User: The target is the UPF0102 protein Acel_1550, from Actinomycetes.

Target sequence: MAGTASAREALGRFGEELAAQHLQTLGMTILARNWRCRSGELDIVARDGYTLVVCEVKTRRGVGFGEPLESVTPRKAARLRQLAVAWLTEHAATRVDTTEGTHGYTAVRFDVVAILHRKEDGPTIEYVRGAF

Starting minibinder: SEEEEGEEIDEKEIKKFMKGLKDEKLKEQIKKREKILKRIKRQVEKLEKELKELKKKSGGKKSKEIKELLKKIRFLFKSGAHASLQLIDAELQ

Predicted complex (target, then binder):
């Protein structure tokens, strides 16, 4: 029996899939999705050349629903930066082995993909590069 | 069930979110950060070329010069990550 929780899960997975595909069309390599550590979770981690990209995915449906979207809160931004440090520590982002093509990152960037599902038009993607 | 669990977003939410990102003060700091990061990236690219050539000459053995180049490259990676994270921290604090 399908419930509202099941529909929200499907919507979230679909939105995340669209976001990952969008980043790939921009030339990024997806390194992880729903990456978890002791401190929390990152929606999408990607490589854009020498840049590590942490991308948050916002999935919504309906038109005229809900409150205006606020900017990423200072607390959330600080949390995501801590998680980016955790990623870098765990995945040896500072390793340099140019013989095998292994790289580090010279930058970390935080992006947002917002997916709005509309009843009549299908999903709309809004991408903000370097949102915070 | 809770309001904070909502995944809904509308056009007004998207516009407001993007409007908040257009803070002039934040834009100037992002611009300065981009300049520094470009210089770091360029330096890494140069050092990686030098490392590749040095490895060819040494037959793949890790000499003292190779180890020093690797230390410099590692420092530049850490510097770029810190610059990215510090500029964001200062602006959001």
């Amino acid at each position: 029996m399908a419930g509202t929780a099941s529909a929200r899960e499907a919507l979230g997975r679909f939105g995340e899939e669209l976001a990952a595909q969008h980043l790939q069309t921009l030339g990024m390599t997806i390194l992880a999705r729903n990456w978890r550590c002791r401190s929390g979770e990152l929606d999408i981690v990607a490589r854009d050349g020498y840049t590590l990209v942490v991308c948050e995915v916002k999935t919504r449906r309906g038109v005229g629903f809900g409150e205006p979207l606020e900017s990423v809160t200072p607390r959330k931004a600080a949390r995501l930066r801590q998680l980016a440090v955790a990623w870098l520590t765990e995945h040896a982002a500072t390793r340099v082995d140019t013989t095998e093509g292994t790289h580090g990152y010279t930058a970390v960037r935080f992006d947002v993909v917002a997916i709005l599902h509309r009843k009549e038009d299908g999903p709309t993607i809004e991408y903000v590069r370097g949102a915070f | 069930s809770e309001e904070e669990e909502g995944e809904e977003i509308d056009e007004k939410e998207i516009k407001k979110f993007m409007k908040g990102l257009k803070d002039e003060k934040l834009k100037e700091q992002i611009k300065k950060r981009e300049k520094i990061l470009k210089r770091i990236k360029r330096q890494v690219e140069k050092l990686e070329k030098e490392l590749k050539e040095l490895k060819k000459k040494s037959g793949g053995k890790k000499s003292k010069e190779i180890k020093e180049l690797l230390k410099k490259i590692r420092f530049l990676f850490k510097s770029g990550a810190h610059a990215s994270l510090q500029l964001i921290d200062a602006e959001l604090q």

What is the site like?

Reply: The binder's second and third helices cover target loop residues Y50, V96 and T106, a strand bearing A107, V108 and F110, and a helix bearing A77 and R81. All structures and binding effects here are computed, not measured.

User: The first candidate has E5→G in a loop and I14→A in helix 1, neither at a steady target contact. How does recognition change?

Reply: It is predicted to worsen, and no reliable pose emerges. Contacts don't explain this, though the binder's fold may be destabilised.

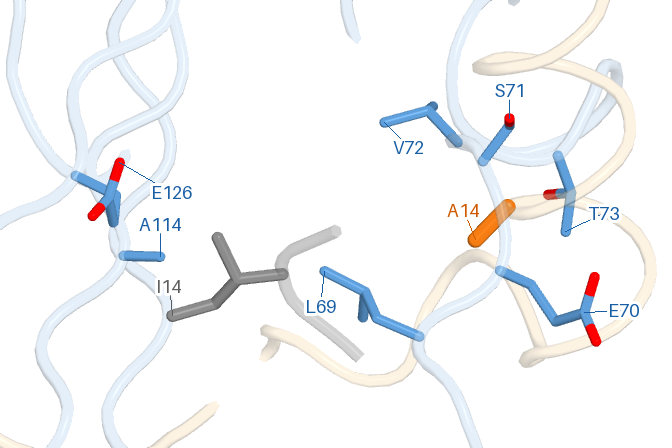
I14→A overlaid on the parent's pose near target L69 to T73, with the old side chain gray, the new orange and the target's residues blue. These views use one predicted model apiece and draw its polar contacts as dashes; a bond that most other predictions lack is treated as absent in the text.

User: Characterise L70→E in helix 3, where leucine rests on target V96.

Reply: Unfavourable: predicted binding suffers. The pose becomes uncertain, possibly because a hydrophobic contact is weakened.

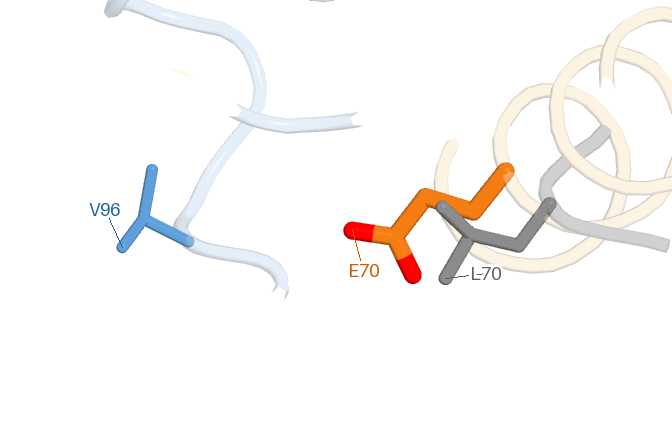
L70→E beside target V96.

User: Where does K55→L with L92→E land? Binder K55 grazes target D97 and T99, and L92 meets target A77.

Reply: About on par with the parent sequence in predicted binding. The pose shifts: L55 has no steady partner, E92 brushes target R81, and binder E48 gains a hydrogen bond to target T102. Gains and losses may cancel, and neither mutation is kept.

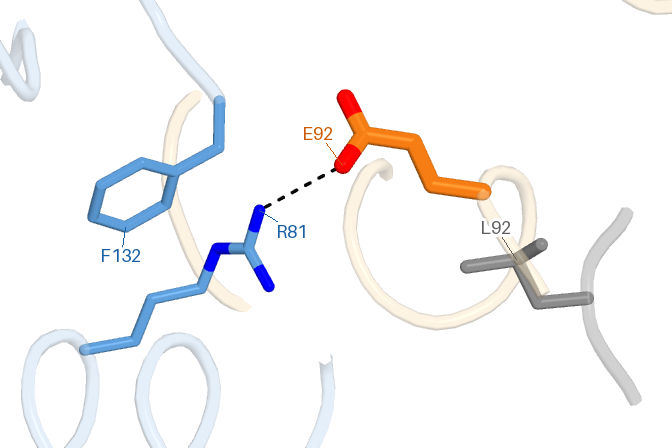
L92→E near target R81 and F132, with the old binder overlaid on the new pose.

User: How does L70→E with E91→K alter recognition? L70 touches target V96, while E91 has no steady contact.

Reply: Predicted recognition improves, and both mutations enter the parent sequence. In a shifted pose, E70 grazes target T98, binder L92 gains target F132, and binder L85 loses target F110. Since L70→E alone does worse, K91 seems to help here, perhaps through charge, though it makes no lasting contact.

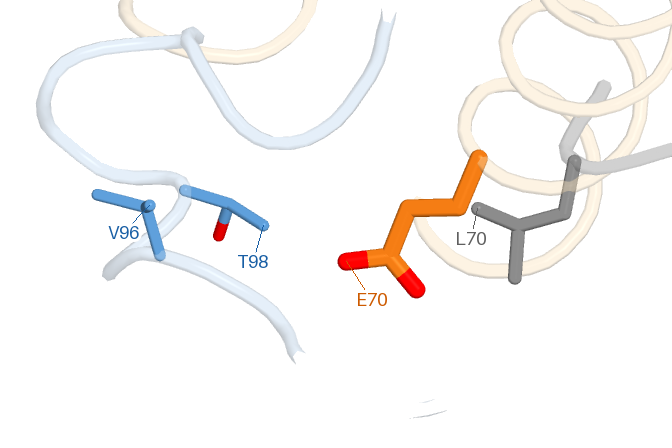
L70→E near target V96 and T98.

User: What is the effect of L92→V, at the end of helix 3? Leucine lies against target A77 and F132.

Reply: Unfavourable: modelled binding suffers. Valine keeps both partners and adds target P74, so lost contacts aren't the explanation. Its branched shape may suit the helix less well.

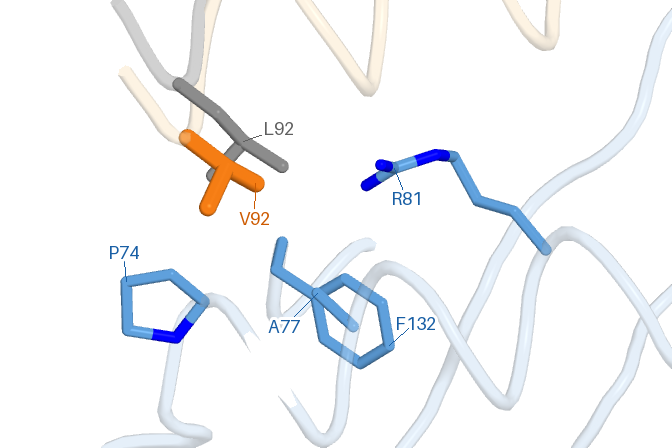
L92→V among target P74, A77, R81 and F132.

User: Where does V44→F with F77→L land? Both original residues touch target Y50 and T106, and F77 also covers target H103 to Y105.

Reply: Far below the parent sequence in the predictions, with no dependable pose. Crowding at 44 or lost aromatic surface at 77 could each be responsible.

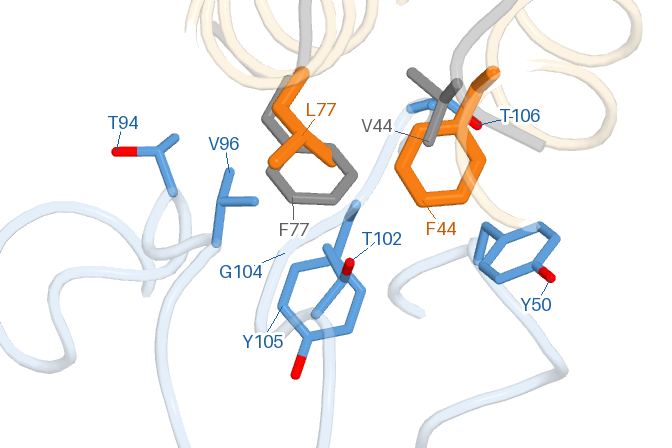
V44→F and F77→L around target Y50, V96, Y105 and T106.

User: How does L37→Y in helix 2 alter recognition? Leucine only skims target T106.

Reply: Predicted recognition worsens greatly, and the binder cannot be placed reliably. There may be no room for the larger ring.

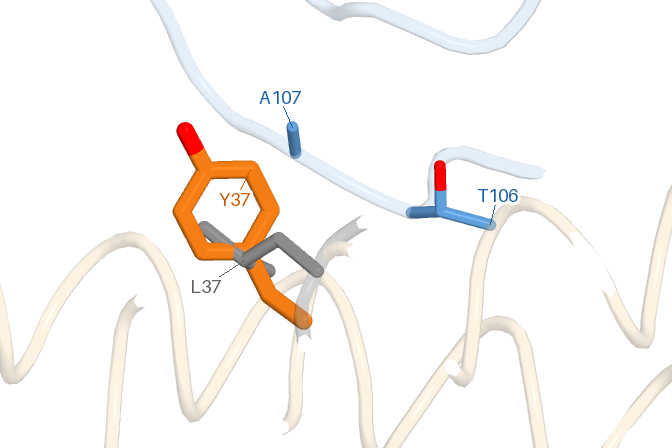
L37→Y near target T106 and A107.

User: Characterise L85→K in helix 3, where leucine contacts target V85 and V108.

Reply: Unfavourable: binding is expected to suffer. Lysine lies against target V85 and L88, the pose moves, and binder S84 loses its hydrogen bond to the target's V108 backbone. A charge probably fits this hydrophobic patch poorly.

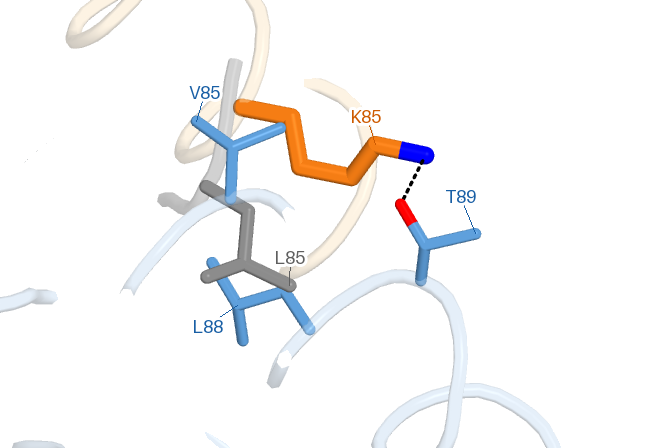
L85→K near target V85, L88 and T89, with the old binder overlaid on the new pose.

User: Where does E48→L with L76→E land? E48 rests on target Y50, and L76 just reaches target T106.

Reply: Below the parent sequence in predicted binding. L48 still touches target Y50, but binder V44 and E45 no longer do, and E76 has no steady partner. Helix 2 appears to loosen, through either mutation or both.

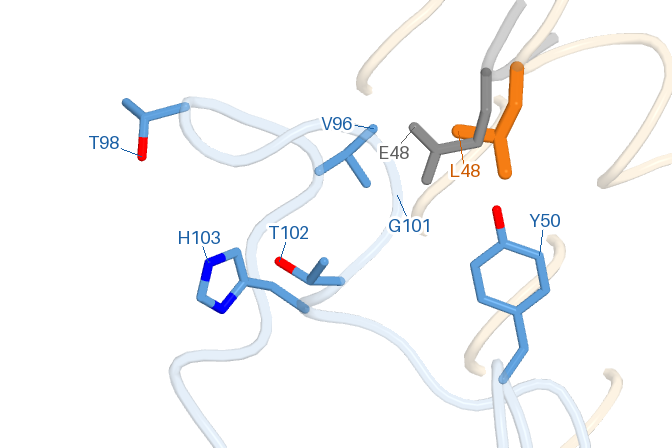
E48→L near target Y50, V96 and T98.

User: How does A81→I in helix 3 alter recognition? Alanine lightly touches target Y105, T106 and A107.

Reply: Predicted recognition improves greatly, and the mutation joins the parent sequence. Isoleucine nestles against target L88, Y105 and A107, probably filling hydrophobic space that alanine leaves empty.

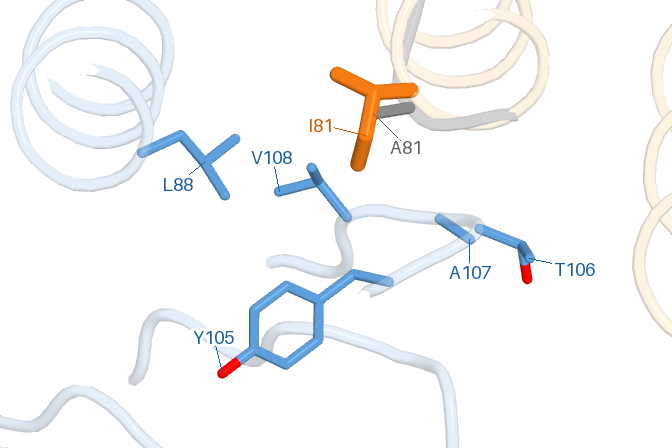
A81→I among target L88 and Y105 to V108.

User: Characterise G20→S in helix 1 with A83→I in helix 3. Neither position steadily touches the target.

Reply: Favourable: computed binding improves, and both are carried forward. Neither new residue makes a steady contact, but binder R74 gains target V96 and binder F77 gains target R95, while I81 loses target Y105. The benefit may come indirectly through the fold, and neither mutation can be credited alone.

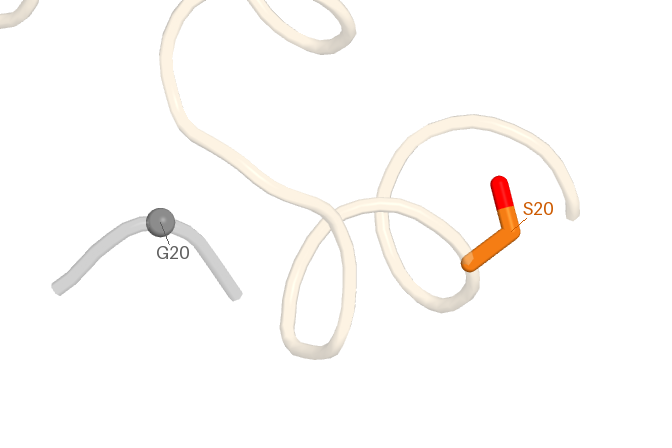
G20→S, with the old binder overlaid on the new pose and no target residue close enough to draw.

User: Where does R74→E with I88→R land? In helix 3, R74 meets target V96, and I88 meets target R81, F110 and F132.

Reply: Far below the parent sequence in predicted binding, without a reliable pose. Arginine may disrupt hydrophobic packing and repel target R81, though the charge reversal at 74 could also matter.

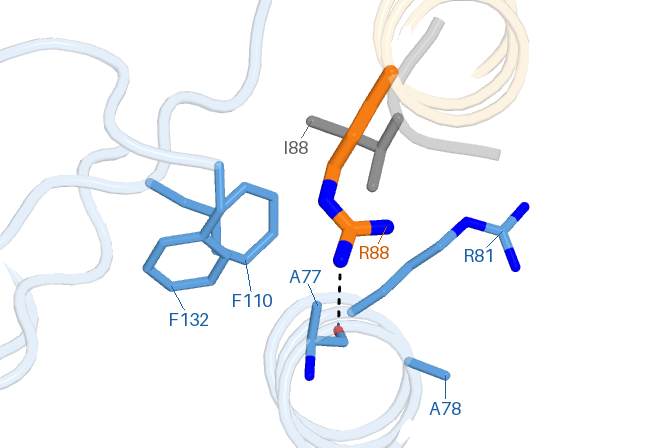
I88→R among target R81, F110 and F132.

User: How does E45→R with L85→K alter recognition? E45 contacts target Y50, and L85 now contacts target R81 and V85.

Reply: Modelled recognition worsens sharply. R45 only grazes target Y50, while K85 touches target V85 and L88 and hydrogen-bonds to target T89. Binder V44 loses target T106, as with L85→K alone, suggesting that lysine again contributes.

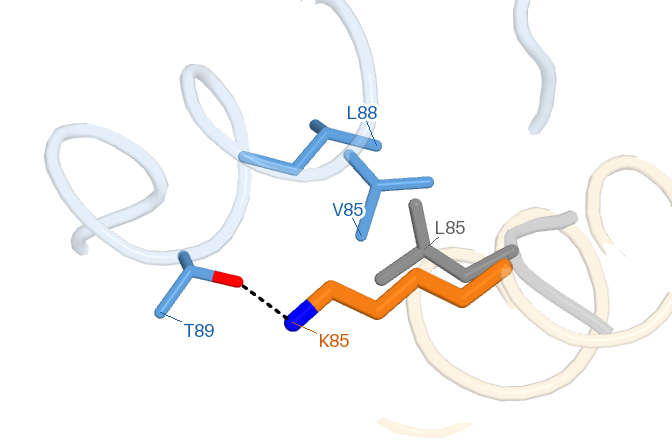
L85→K beside target V85, L88 and T89, with the old binder superposed on the new pose.

User: Characterise L92→E by itself. Leucine now sits against target A77 and A78.

Reply: Strongly unfavourable for predicted binding. Glutamate scarcely reaches target A77 and R81, and is probably a poor partner for alanines. Its earlier, neutral showing involves K55→L and a different parent sequence, so the cost seems to depend on context.

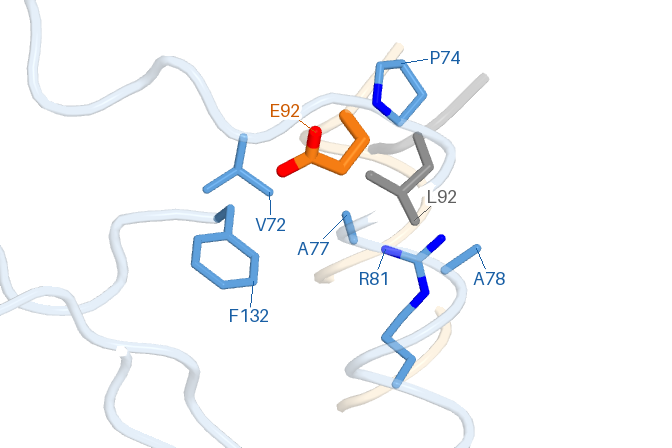
L92→E near target A77, A78, R81 and F132.

User: Where does R74→S with D89→E land? R74 touches target V96, while D89 both packs against target R81 and forms a salt bridge with it.

Reply: Below the parent sequence in the predictions. E89 keeps the bridge without the packing, and binder S74, E70 and I73 are all off target V96. Either loss could explain the drop.

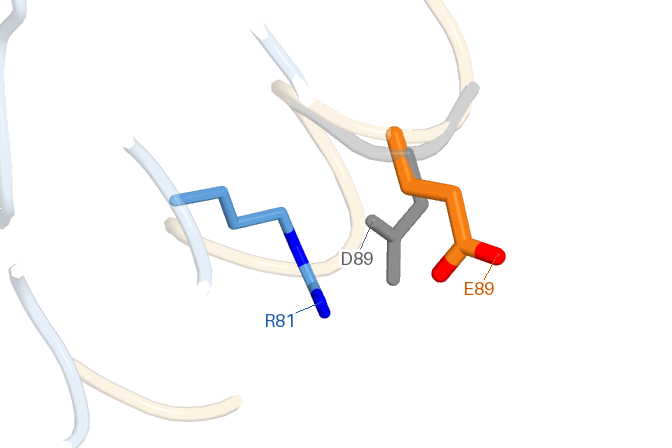
D89→E beside target R81.

User: How does V44→G with I81→L alter recognition? V44 contacts target Y50 and T106, and I81 contacts target L88 and A93.

Reply: Predicted recognition worsens greatly. In a shifted pose, L81 meets target L88 and A107 and forms a backbone hydrogen bond with target T106. However, G44 has no steady contact, binder I40 and K41 lose theirs, and binder E48 loses its hydrogen bond to target Y50. Glycine may unseat helix 2, though its effect isn't isolated.

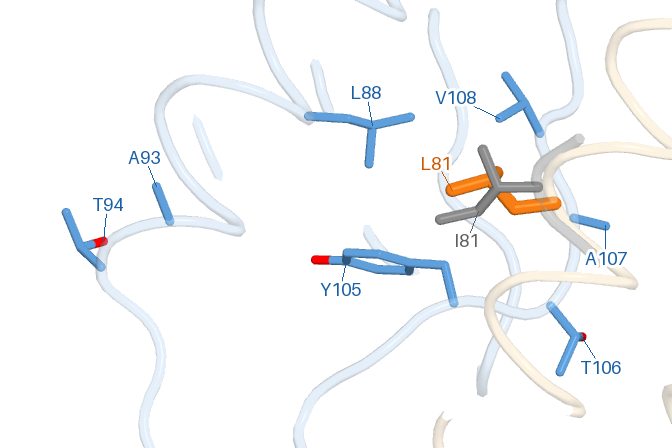
I81→L among target L88, A93, T106 and A107.

User: Which candidate ranks best overall?

Reply: The one carrying G20→S, L70→E, A81→I, A83→I and E91→K. Its predicted binding is far better than the start's, and its interface is confidently modelled.

Final sequence: SEEEEGEEIDEKEIKKFMKSLKDEKLKEQIKKREKILKRIKRQVEKLEKELKELKKKSGGKKSKEIKELEKKIRFLFKSGIHISLQLIDAKLQ

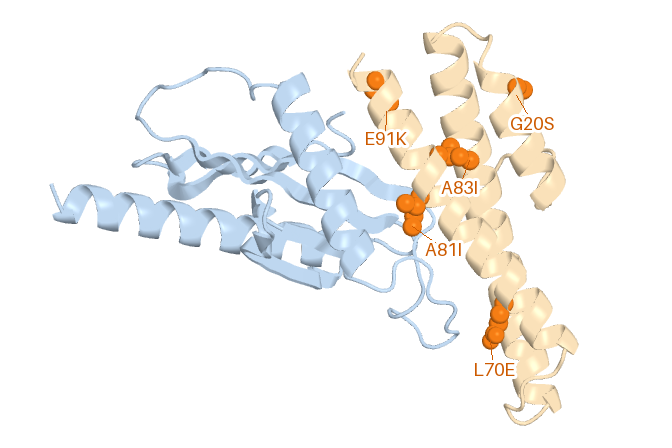
The final complex, with the target pale blue, the binder pale orange and side chains that differ from the start as orange spheres.

User: What does this target want from a binder?

Reply: The predictions favour a hydrophobic face along helix 3. The clearest single gain is isoleucine at 81, facing target L88. Around it, the binder's aromatic F77 covers target Y50 and nearby loops, L85 meets target V85, I88 meets target F110 and F132, and L92 meets target A77 and A78. On helix 2, the compact V44 fits against target Y50 and T106.

The favoured design also keeps polar links from binder E48 to target Y50, S84 to the target's V108 backbone, and D89 to target R81, with binder E70, I73 and R74 around target V96.

The predictions argue against tyrosine at binder position 37, lysine at 85, and valine or glutamate at 92. Less certainly, because those mutations come in pairs, they disfavour glycine or phenylalanine at 44, leucine at 77 and arginine at 88.